# Reading an antibody interface on a LytTR-family protein, step by step

The target is a putative LytTR-family DNA-binding protein from *Flavihumibacter petaseus*; the sequence used may be one domain of it. The binder is an antibody Fv. All structures here are computed, not measured, and every reported effect rests on an interface score from a structure prediction model.

Target sequence: MENETIMQIDQIWVRKRGSLIPVPVMAIQYISVVNQHCMIHAGEFTLQVRYNLGTLQEWLPNDVFFRVHRKYVVNAKFVTTLRRNSVNIGEMQFPLSRANRRRLFEVLSQNRIGRRRRKASKPGLGA

Starting binder: VH: EVQLQESGPSLVKPSQTLSLTCSVTGDSIEKGVWSWIRKFPGNKLEYMGYIGYNDYTYYHPSLKSRISITRDTSKNQYYLQLNSVTTEDTATYYCASSGLAVWGAGTTVTVSS VL: DIVLTQSPATLSVTPGDSVSLSCRASQSVESNLHWYQQKSHESPRLLIKYASQRASGIPSRFSGSGSGTDFTLSINSVETEDFGMYFCQQNDEEHLTFGGGTKLEIK

This is the structural model for those sequences.
């Protein structure tokens, strides 16, 4: 199987120290760049890998995982708050570049909890 | 602030099913990762597993044939079920929030005839 | 499994002493190592995350260092409330493991 269009894939496989490690896509909350490595934050574990962030992003569903900053990819399903220049997963805050805010907002608005122009399930009084 | 509290029986007979509840306040369990850990007599800690977004679960391989972790987001509770217990399952059981940052008070379960 | 070996098993000190507790991993866990305190009849309390980052509300007398396989928890000027068990824990893989603990007790 090639580079995986992810809707049909439950996990990605990453190489670490000569082993292939499966990472469940549904468990991935965010991916960060630290000191020339990527850190995949999934479930209760954190996997340090030697891939660039763009490569990892290509393996993941692009309607779920968004590049919010040059150092961060976030899973939109875990986003709790969208702010002016940042986005939150719980207490974790990520810087959000202007170029990416509009795209992330569109995706969050399409999810059942965030449809804007509808009176969907949202009570109509946002913060 | 997040608070967790375990509840369930303190005594279970061998071969029965151990069922525990973790009640969570101060945060929604719908998002995040919610764990079970146990501490055996002698202070040995064992990570048992978690439940996360969309009911994804992870279980310790040694427990995988007899463990189940589930949740009810409407009650903000998640559950541990451990089948076919033996005296070796006697432990204090803890639930914990994402990153194991906040732990419940713990509940001691004795498996004995 | 990644085995975490803590030493010493017991450390007897007088309040005011400075101490170091060791955790050694059977393979590199990078910086994915965390420290907990557990006092008698209490639940574990997260002290240090990712080798060196103090958790919220943790006094500055607690510090952590190390990476790879060798990690140290340091307590500068031990206070009476610091006595209890200390555990390290790794999350470098999905199967999380804990060390056997170090008991810090009053001399």
């Amino acid at each position: 199987m090639e580079n995986e269009t992810i809707m049909q894939i439950d996990q990605i496989w990453v190489r670490k120290r000569g082993s292939l490690i499966p990472v469940p896509v549904m468990a991935i909350q965010y991916i960060s760049v630290v000191n020339q490595h990527c850190m995949i934050h999934a479930g209760e574990f954190t996997l340090q890998v030697r891939y660039n962030l763009g490569t990892l992003q290509e393996w993941l569903p692009n309607d779920v995982f968004f590049r919010v900053h040059r150092k961060y990819v976030v899973n939109a399903k875990f986003v709790t708050t969208l702010r002016r220049n940042s986005v939150n997963i719980g207490e974790m805050q990520f810087p959000l570049s202007r170029a990416n805010r509009r795209r992330l907002f569109e995706v969050l608005s399409q999810n059942r909890i965030g449809r804007r122009r509808r009176k969907a399930s949202k009570p109509g009084l946002g913060a | 602030e997040v608070q967790l509290q375990e509840s369930g029986p303190s005594l279970v007979k061998p071969s029965q099913t151990l069922s525990l509840t973790c009640s969570v306040t101060g945060d929604s369990i719908e998002k995040g990762v919610w764990s079970w850990i146990r501490k055996f007599p002698g202070n040995k800690l064992e990570y048992m597993g978690y439940i996360g977004y969309n009911d994804y679960t992870y279980y310790h391989p040694s427990l995988k044939s007899r463990i189940s972790i589930t949740r009810d987001t409407s009650k903000n509770q998640y559950y541990l079920q451990l089948n076919s217990v033996t005296t070796e399952d006697t432990a204090t059981y803890y639930c914990a929030s994402s990153g194991l940052a906040v732990w419940g008070a713990g509940t001691t379960v004795t498996v004995s005839s | 499994d990644i085995v975490l070996t803590q030493s010493p098993a017991t450390l007897s000190v007088t309040p005011g002493d400075s101490v170091s507790l060791s955790c050694r991993a059977s393979q590199s866990v990078e910086s994915n190592l965390h420290w907990y305190q557990q006092k008698s009849h209490e639940s574990p309390r997260l002290l240090i995350k990712y080798a060196s980052q103090r958790a919220s509300g943790i006094p500055s007398r607690f510090s952590g260092s190390g990476s790879g396989t060798d990690f140290t928890l340091s307590i500068n000027s031990v206070e009476t409330e610091d006595f209890g068990m200390y555990f390290c824990q790794q999350n470098d893989e999905e199967h999380l493991t804990f060390g056997g603990g170090t008991k810090l007790e009053i001399k």

Prefixes H: and L: mark the binder's heavy and light chains; residues without a prefix belong to the target. Numbers simply count along each chain.

The site joins an acidic spot at Glu44, a basic patch at Lys16 and Arg17, and greasier ground around Met26, Ala27, Phe45 and Phe78. In the starting model the heavy chain covers Glu44 and the Met26 to Phe78 side, while the light chain covers Phe45, Thr46 and the basic patch.

## Step 1: H:Tyr53 and L:Leu96

What happens when H:Tyr53 to Arg, in CDR-H2, is paired with L:Leu96 to Ile, in CDR-L3?

The pair is inferior by the score, so the starting design remains the running best. H:Tyr53 packs against Lys77 and Phe78. Arg keeps that packing and adds a hydrogen bond to the backbone of Lys77, but it also sets positive charge beside positive charge, a likely cost. L:Ile96 still packs on Glu44 and reaches Phe45, while L:Glu94 loses Phe45.

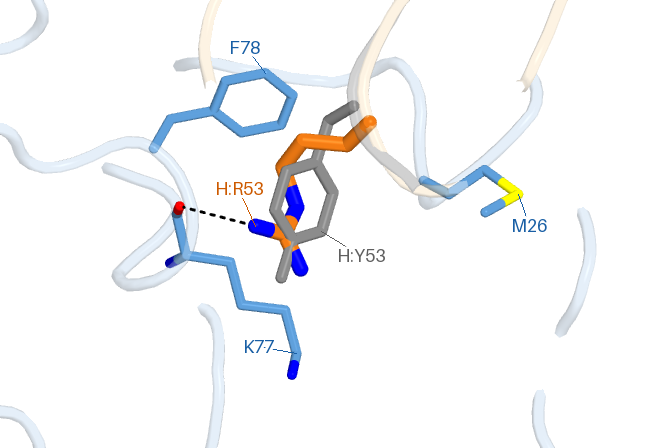
H:Tyr53 to Arg, with the old side chain gray, the new one orange, and the target's Met26, Lys77 and Phe78 blue. Here and below, any dashes link polar atoms that lie close in one sampled model; the description keeps to bonds found in a majority of the models.

## Step 2: H:Tyr50 and L:Leu96

Can H:Tyr50 to Leu, in CDR-H2, work alongside L:Leu96 to Arg?

This variant is predicted to bind much more weakly, and the running best stands. Both original residues pack on Glu44, and H:Tyr50 also covers Gly43. The model no longer places the complex reliably, so no new contacts can be read. Arg should suit acidic Glu44 by charge, so simple electrostatics does not explain the result.

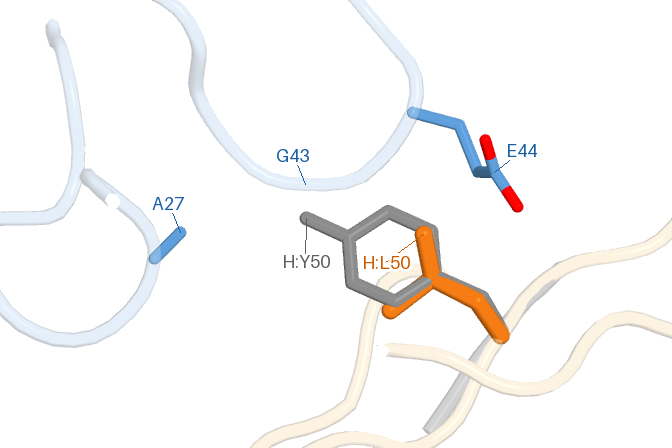
H:Tyr50 to Leu, laid onto the earlier pose, near Ala27, Gly43 and Glu44.

## Step 3: H:Tyr56, L:Glu94 and L:Leu96

How does the interface take three edits: H:Tyr56 to Leu in CDR-H2, with L:Glu94 to Ile and L:Leu96 to Phe in CDR-L3?

Together they are far inferior by the score and are not kept. Before the edits, H:Tyr56 packs on Pro24 and Ala27, L:Glu94 on Phe45, and L:Leu96 on Glu44. Afterward the predicted placement is too uncertain to interpret. Losing the aromatic ring at H:56 may contribute, but the three effects cannot be separated.

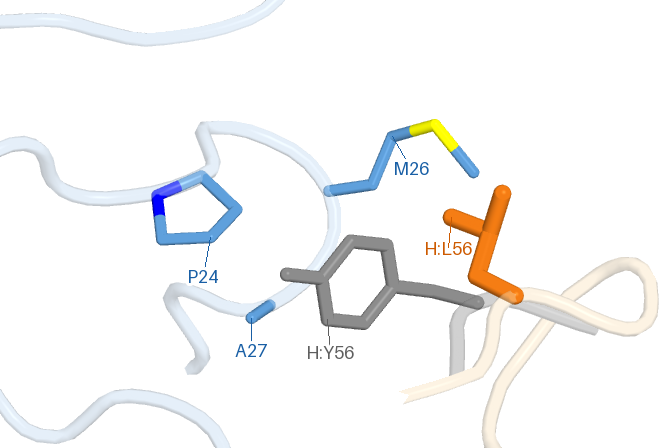
H:Tyr56 to Leu, laid onto the earlier pose, near Pro24, Met26 and Ala27.

## Step 4: H:Val33, H:Ser35 and H:Tyr53

What if the heavy chain takes H:Val33 to Gln and H:Ser35 to Asn in CDR-H1, plus H:Tyr53 to Glu in CDR-H2?

The triple variant is predicted to bind far more weakly, leaving the running best unchanged. It gives up a model in which H:Val33 packs on Gly43 and Glu44, H:Ser35 hydrogen-bonds to Glu44, and H:Tyr53 packs on Lys77 and Phe78. The new pose is unreliable. Glu beside Lys77 looks favorable by charge alone, so the contacts leave the outcome unexplained.

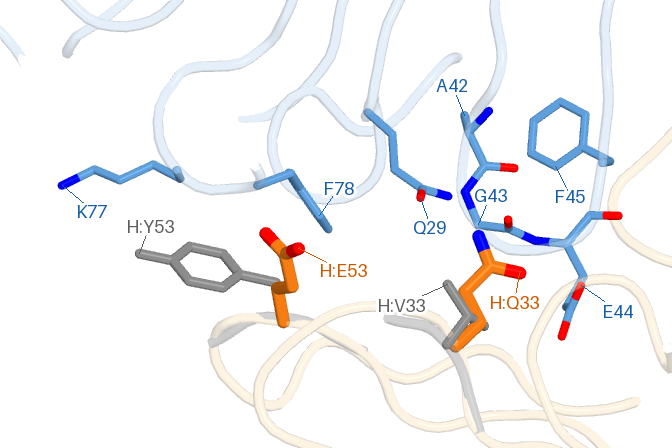
H:Val33 to Gln and H:Tyr53 to Glu, laid onto the earlier pose, near Gly43, Glu44, Lys77 and Phe78.

## Step 5: H:Tyr53 and L:Asp92

Would H:Tyr53 to Ile, combined with L:Asp92 to Ser in CDR-L3, help or hurt?

The pair is superior by the score, and both edits carry forward. H:Ile53 keeps the packing on Lys77 and Phe78, a plausible place for a nonpolar side chain. L:Asp92 gives up its salt bridges to Lys16 and Arg17, and L:Ser92 makes only light contact with the target. Meanwhile, L:Glu30 gains a salt bridge with Lys16. Which edit brings the benefit is unresolved.

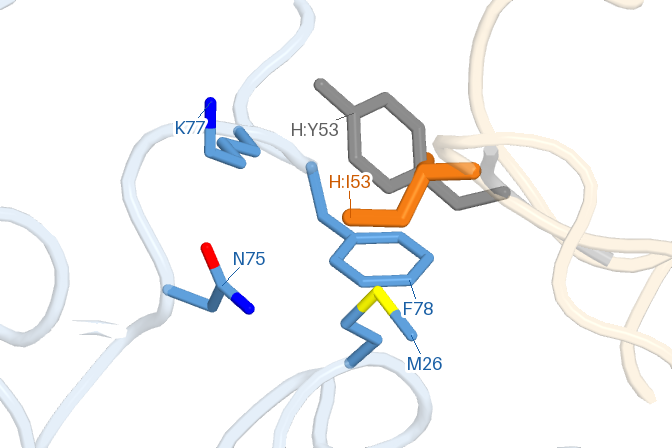
H:Tyr53 to Ile, near Met26, Asn75, Lys77 and Phe78.

## Step 6: H:Ile53 and L:Leu96

Starting from that new running best, what do H:Ile53 to Tyr and L:Leu96 to Pro do?

They are predicted to bind more weakly, so H:Ile53 and L:Leu96 stay. H:Tyr53 packs on the same Lys77 and Phe78, which means the listed contacts at 53 do not account for the drop. L:Pro96 trades Glu44 for Phe45, and L:Glu94 loses its own packing on Phe45.

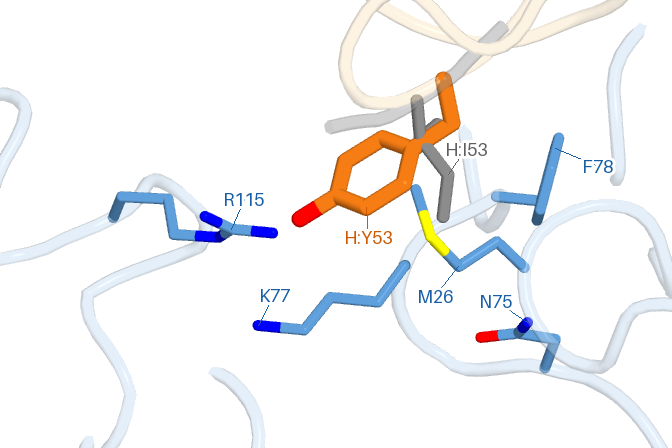
H:Ile53 to Tyr, near Met26, Asn75, Lys77, Phe78 and Arg115.

## Step 7: H:Tyr50, L:Tyr50 and L:Leu96

Both chains have a tyrosine at position 50. What follows from H:Tyr50 to His, L:Tyr50 to Leu and L:Leu96 to Ser?

The combination is far inferior by the score and is dropped. H:Tyr50 packs on Gly43, L:Tyr50 in CDR-L2 hydrogen-bonds to Thr46, and L:Leu96 packs on Glu44. No trustworthy pose replaces them. Leu cannot make a side-chain hydrogen bond to Thr46, which may be part of the problem.

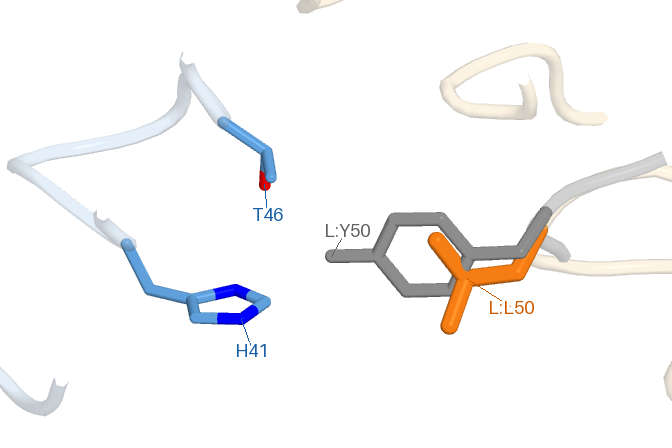
L:Tyr50 to Leu, laid onto the earlier pose, near His41 and Thr46.

## Step 8: H:Ser35, H:Gly52 and H:Ile53

How does the running best respond to H:Ser35 to Asn, H:Gly52 to Leu and H:Ile53 to Leu?

The trio is predicted to bind more tightly, and all three edits are adopted. H:Asn35 keeps the hydrogen bond to Glu44 and adds packing there. H:Gly52, in CDR-H2, has no steady target contact, whereas H:Leu52 packs on Ala27 and Phe78. H:Leu53 retains Lys77 and Phe78. Added nonpolar surface is a reasonable explanation, though credit remains shared.

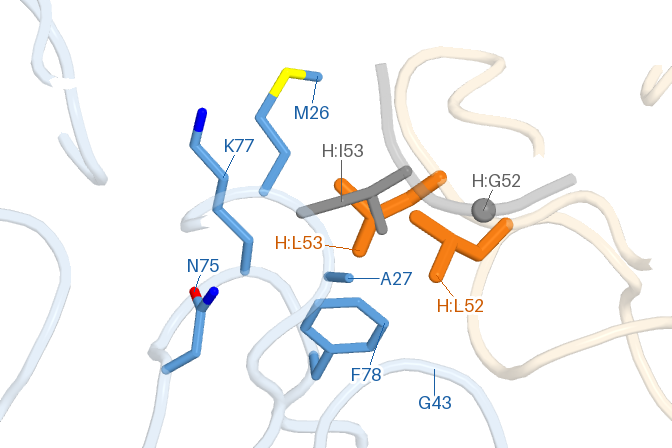
H:Ile53 to Leu and H:Gly52 to Leu, near Met26, Ala27, Lys77 and Phe78.

## Step 9: H:Val33, L:Glu30 and L:Ser92

What is the effect of H:Val33 to Tyr, L:Glu30 to Ser in CDR-L1, and L:Ser92 to Phe?

The variant is far inferior by the score, and the running best holds. H:Tyr33 actually gains contacts: hydrogen bonds to the backbones of Ala27 and Gly43, and packing that extends to Gln29 and Phe78. L:Phe92 packs on Gln48. But L:Ser30 loses the salt bridges to Lys16 and Arg17, a likely cost that L:Glu93 offsets only in part by pairing with Lys16.

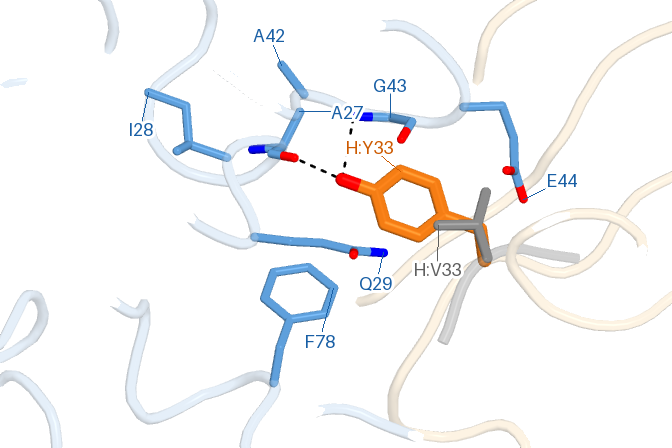
H:Val33 to Tyr, near Ala27, Gln29, Gly43, Glu44 and Phe78.

## Step 10: H:Lys31 and L:Asn32

Can H:Lys31 to Leu, in CDR-H1, and L:Asn32 to Arg, in CDR-L1, be tolerated together?

This pair is predicted to bind much more weakly and goes no further. H:Lys31 packs on Phe78 and Thr80 and hydrogen-bonds to the backbone of Val79; H:Leu31 only grazes Lys77 and Val79. L:Arg32 packs on Met39 and Thr46 but loses the bond to Thr46's backbone. The missing hydrogen bonds offer a plausible reason.

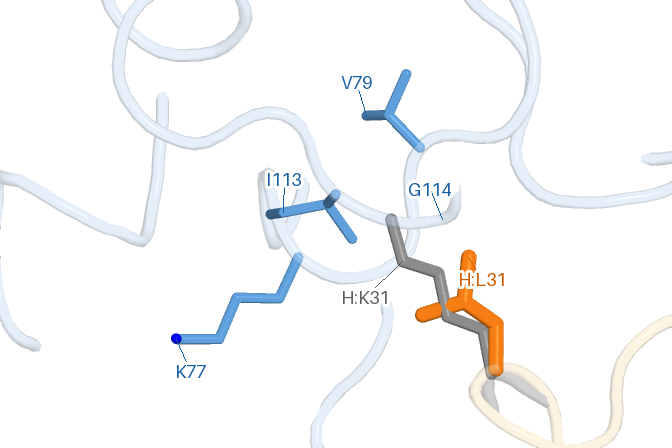
H:Lys31 to Leu, with the old binder laid onto the new pose, near Lys77, Val79, Ile113 and Gly114.

## Step 11: H:Gly32, H:Leu52 and L:Ser92

What happens with H:Gly32 to Ala in CDR-H1, H:Leu52 to Phe, and L:Ser92 to Pro?

The result is far inferior by the score, so none is retained. Only H:Leu52 begins with substantial contact, packing on Ala27 and Phe78; H:Gly32 and L:Ser92 merely brush the target. The new pose is not dependable, and the contacts cannot show which edit is responsible.

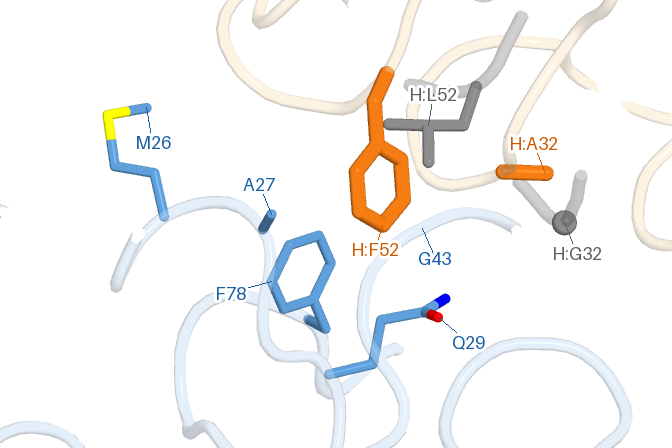
H:Leu52 to Phe and H:Gly32 to Ala, near Met26, Ala27, Gly43 and Phe78.

## Step 12: L:Ser28, L:Glu30 and L:Asn32

How does CDR-L1 fare with L:Ser28 to Asp, L:Glu30 to Tyr and L:Asn32 to Arg?

The variant is predicted to bind more weakly, and the running best remains. L:Asp28 loses a hydrogen bond to Arg17. L:Tyr30 keeps Gln48 and hydrogen-bonds to Lys16, but cannot supply the negative charge behind L:Glu30's salt bridges to Lys16 and Arg17, a likely weakness. L:Arg32 still contacts Thr46. Nearby, L:Asn91 and L:Glu94 lose packing on Phe45, and L:Leu96 loses Glu44.

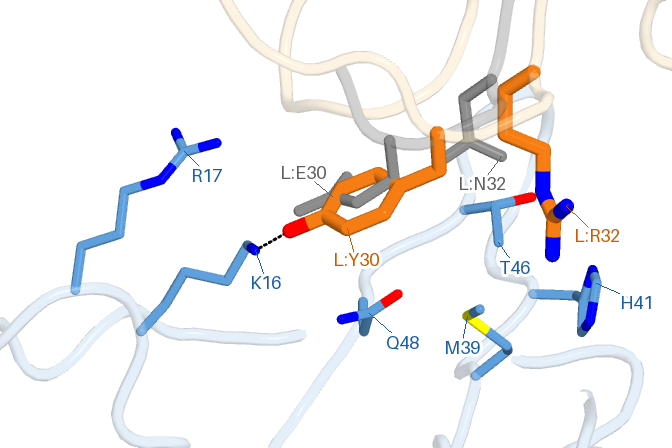
L:Glu30 to Tyr and L:Asn32 to Arg, near Lys16, Arg17, Thr46 and Gln48.

## Step 13: H:Tyr56, H:Ala101 and L:Glu30

What do H:Tyr56 to Phe, H:Ala101 to Lys in CDR-H3, and L:Glu30 to Asp achieve together?

They are superior by the score, and all three join the running best. H:Phe56 keeps Pro24 and Met26 and adds Ala27. H:Ala101 has no steady contact, while H:Lys101 forms a salt bridge with Glu91. L:Asp30 preserves the salt bridges to Lys16 and Arg17 and the packing on Gln48. The new opposite-charge pair may help, but no variant isolates it.

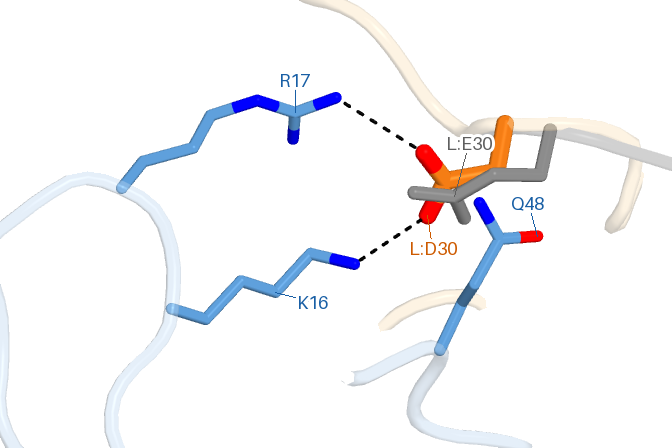
L:Glu30 to Asp, near Lys16, Arg17 and Gln48.

## Step 14: L:Ser92 and L:Leu96

Is there room for L:Ser92 to Tyr together with L:Leu96 to Asn?

The pair is predicted to bind much more weakly and is set aside. L:Tyr92 gains a hydrogen bond and packing at Lys16, and L:Asn96 shifts from Glu44 to Phe45. Elsewhere, L:Ser28 and L:Asp30 lose their contacts with Arg17, and L:Tyr50 loses packing on Thr46. The much bulkier Tyr may disturb these neighbors.

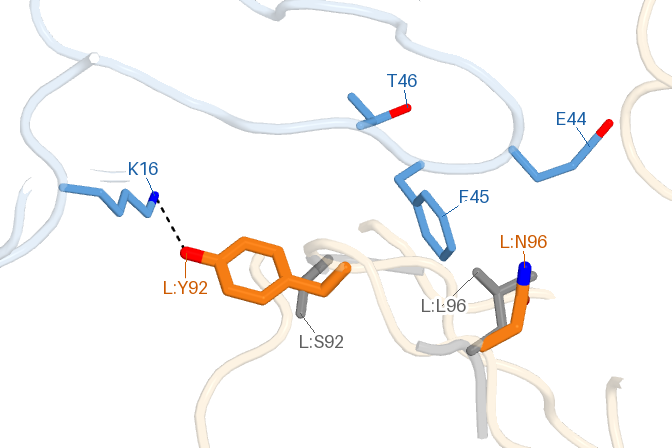
L:Ser92 to Tyr and L:Leu96 to Asn, near Lys16, Glu44, Phe45 and Thr46.

## Step 15: L:Ser28, L:Asn91 and L:Glu93

What changes when L:Ser28 to Trp joins L:Asn91 to Asp and L:Glu93 to Arg in CDR-L3?

The trio is inferior by the score, and the running best is untouched. L:Trp28 packs on Arg17 but loses the hydrogen bond there. L:Asp91 keeps its backbone pairing with Thr46, yet loses the side-chain bond to Glu44's backbone and the packing on Phe45; negative charge near Glu44 is probably unwelcome. L:Arg93 makes only slight contact, and L:Asp30 loses Arg17.

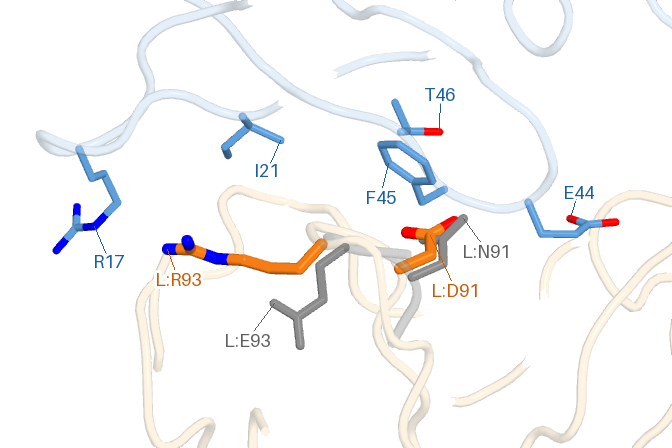
L:Asn91 to Asp and L:Glu93 to Arg, near Arg17, Ile21, Glu44, Phe45 and Thr46.

## Step 16: H:Ser98 and L:Asp30

How does the interface respond to H:Ser98 to Asp, in CDR-H3, with L:Asp30 to Tyr?

This variant is far inferior by the score and is not carried forward. H:Ser98 lightly touches Glu44, while L:Asp30 holds Lys16 and Arg17 through salt bridges and packs on Gln48. The new arrangement is not confidently predicted. Both edits look unfavorable by charge: one adds a negative group near Glu44, and the other removes one from the basic patch.

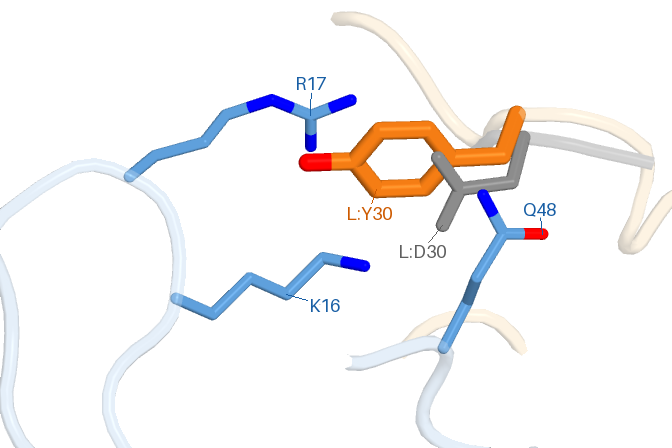
L:Asp30 to Tyr, laid onto the earlier pose, near Lys16, Arg17 and Gln48.

## The best design and its lessons

The overall best is the design from step 13, far superior to the start by the score, with a confidently predicted interface.

Final binder: VH: EVQLQESGPSLVKPSQTLSLTCSVTGDSIEKGVWNWIRKFPGNKLEYMGYILLNDFTYYHPSLKSRISITRDTSKNQYYLQLNSVTTEDTATYYCASSGLKVWGAGTTVTVSS VL: DIVLTQSPATLSVTPGDSVSLSCRASQSVDSNLHWYQQKSHESPRLLIKYASQRASGIPSRFSGSGSGTDFTLSINSVETEDFGMYFCQQNSEEHLTFGGGTKLEIK

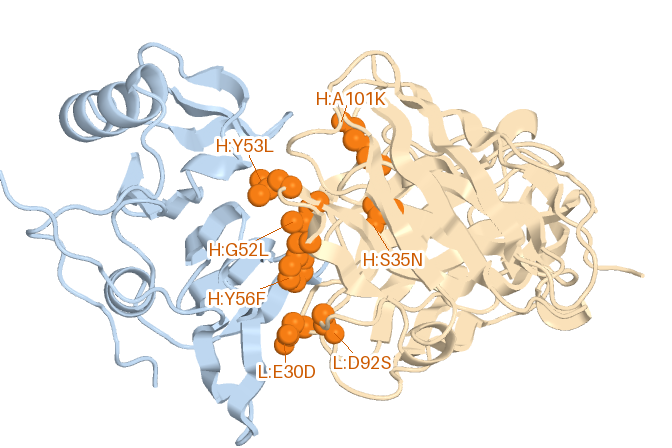
The whole final complex, with the target pale blue, the binder pale orange, and side chains that differ from the start shown as orange spheres.

The predictions favor a nonpolar heavy-chain patch over Ala27, Lys77 and Phe78. Leu serves at H:52 and H:53; at H:53, Arg and Glu both appear in weaker variants, as does a return to Tyr. An aromatic residue suits H:56, where Phe is in the best design and Leu is in a much weaker one.

Around Glu44, they favor keeping H:Val33, H:Tyr50 and L:Leu96, since every replacement tried there falls in a weaker variant. H:Asn35 appears in both a failed and a successful combination, so its value depends on context or on its partners.

At the basic patch, L:30 wants a negative side chain: Glu and Asp both hold Lys16 and Arg17, while every variant with Ser or Tyr there scores worse. L:92 seems to want something small, as Phe, Pro and Tyr all accompany large losses. Polar L:Asn32, L:Tyr50 and L:Asn91 are best kept for their hydrogen bonds around Glu44 and Thr46, as is H:Lys31 for its bond to Val79. H:Lys101 offers a promising partner for Glu91.

What to avoid is like charge facing like charge, and bulk added beside contacts that already work. Because every step combines edits, these remain computed tendencies rather than proven single-residue effects.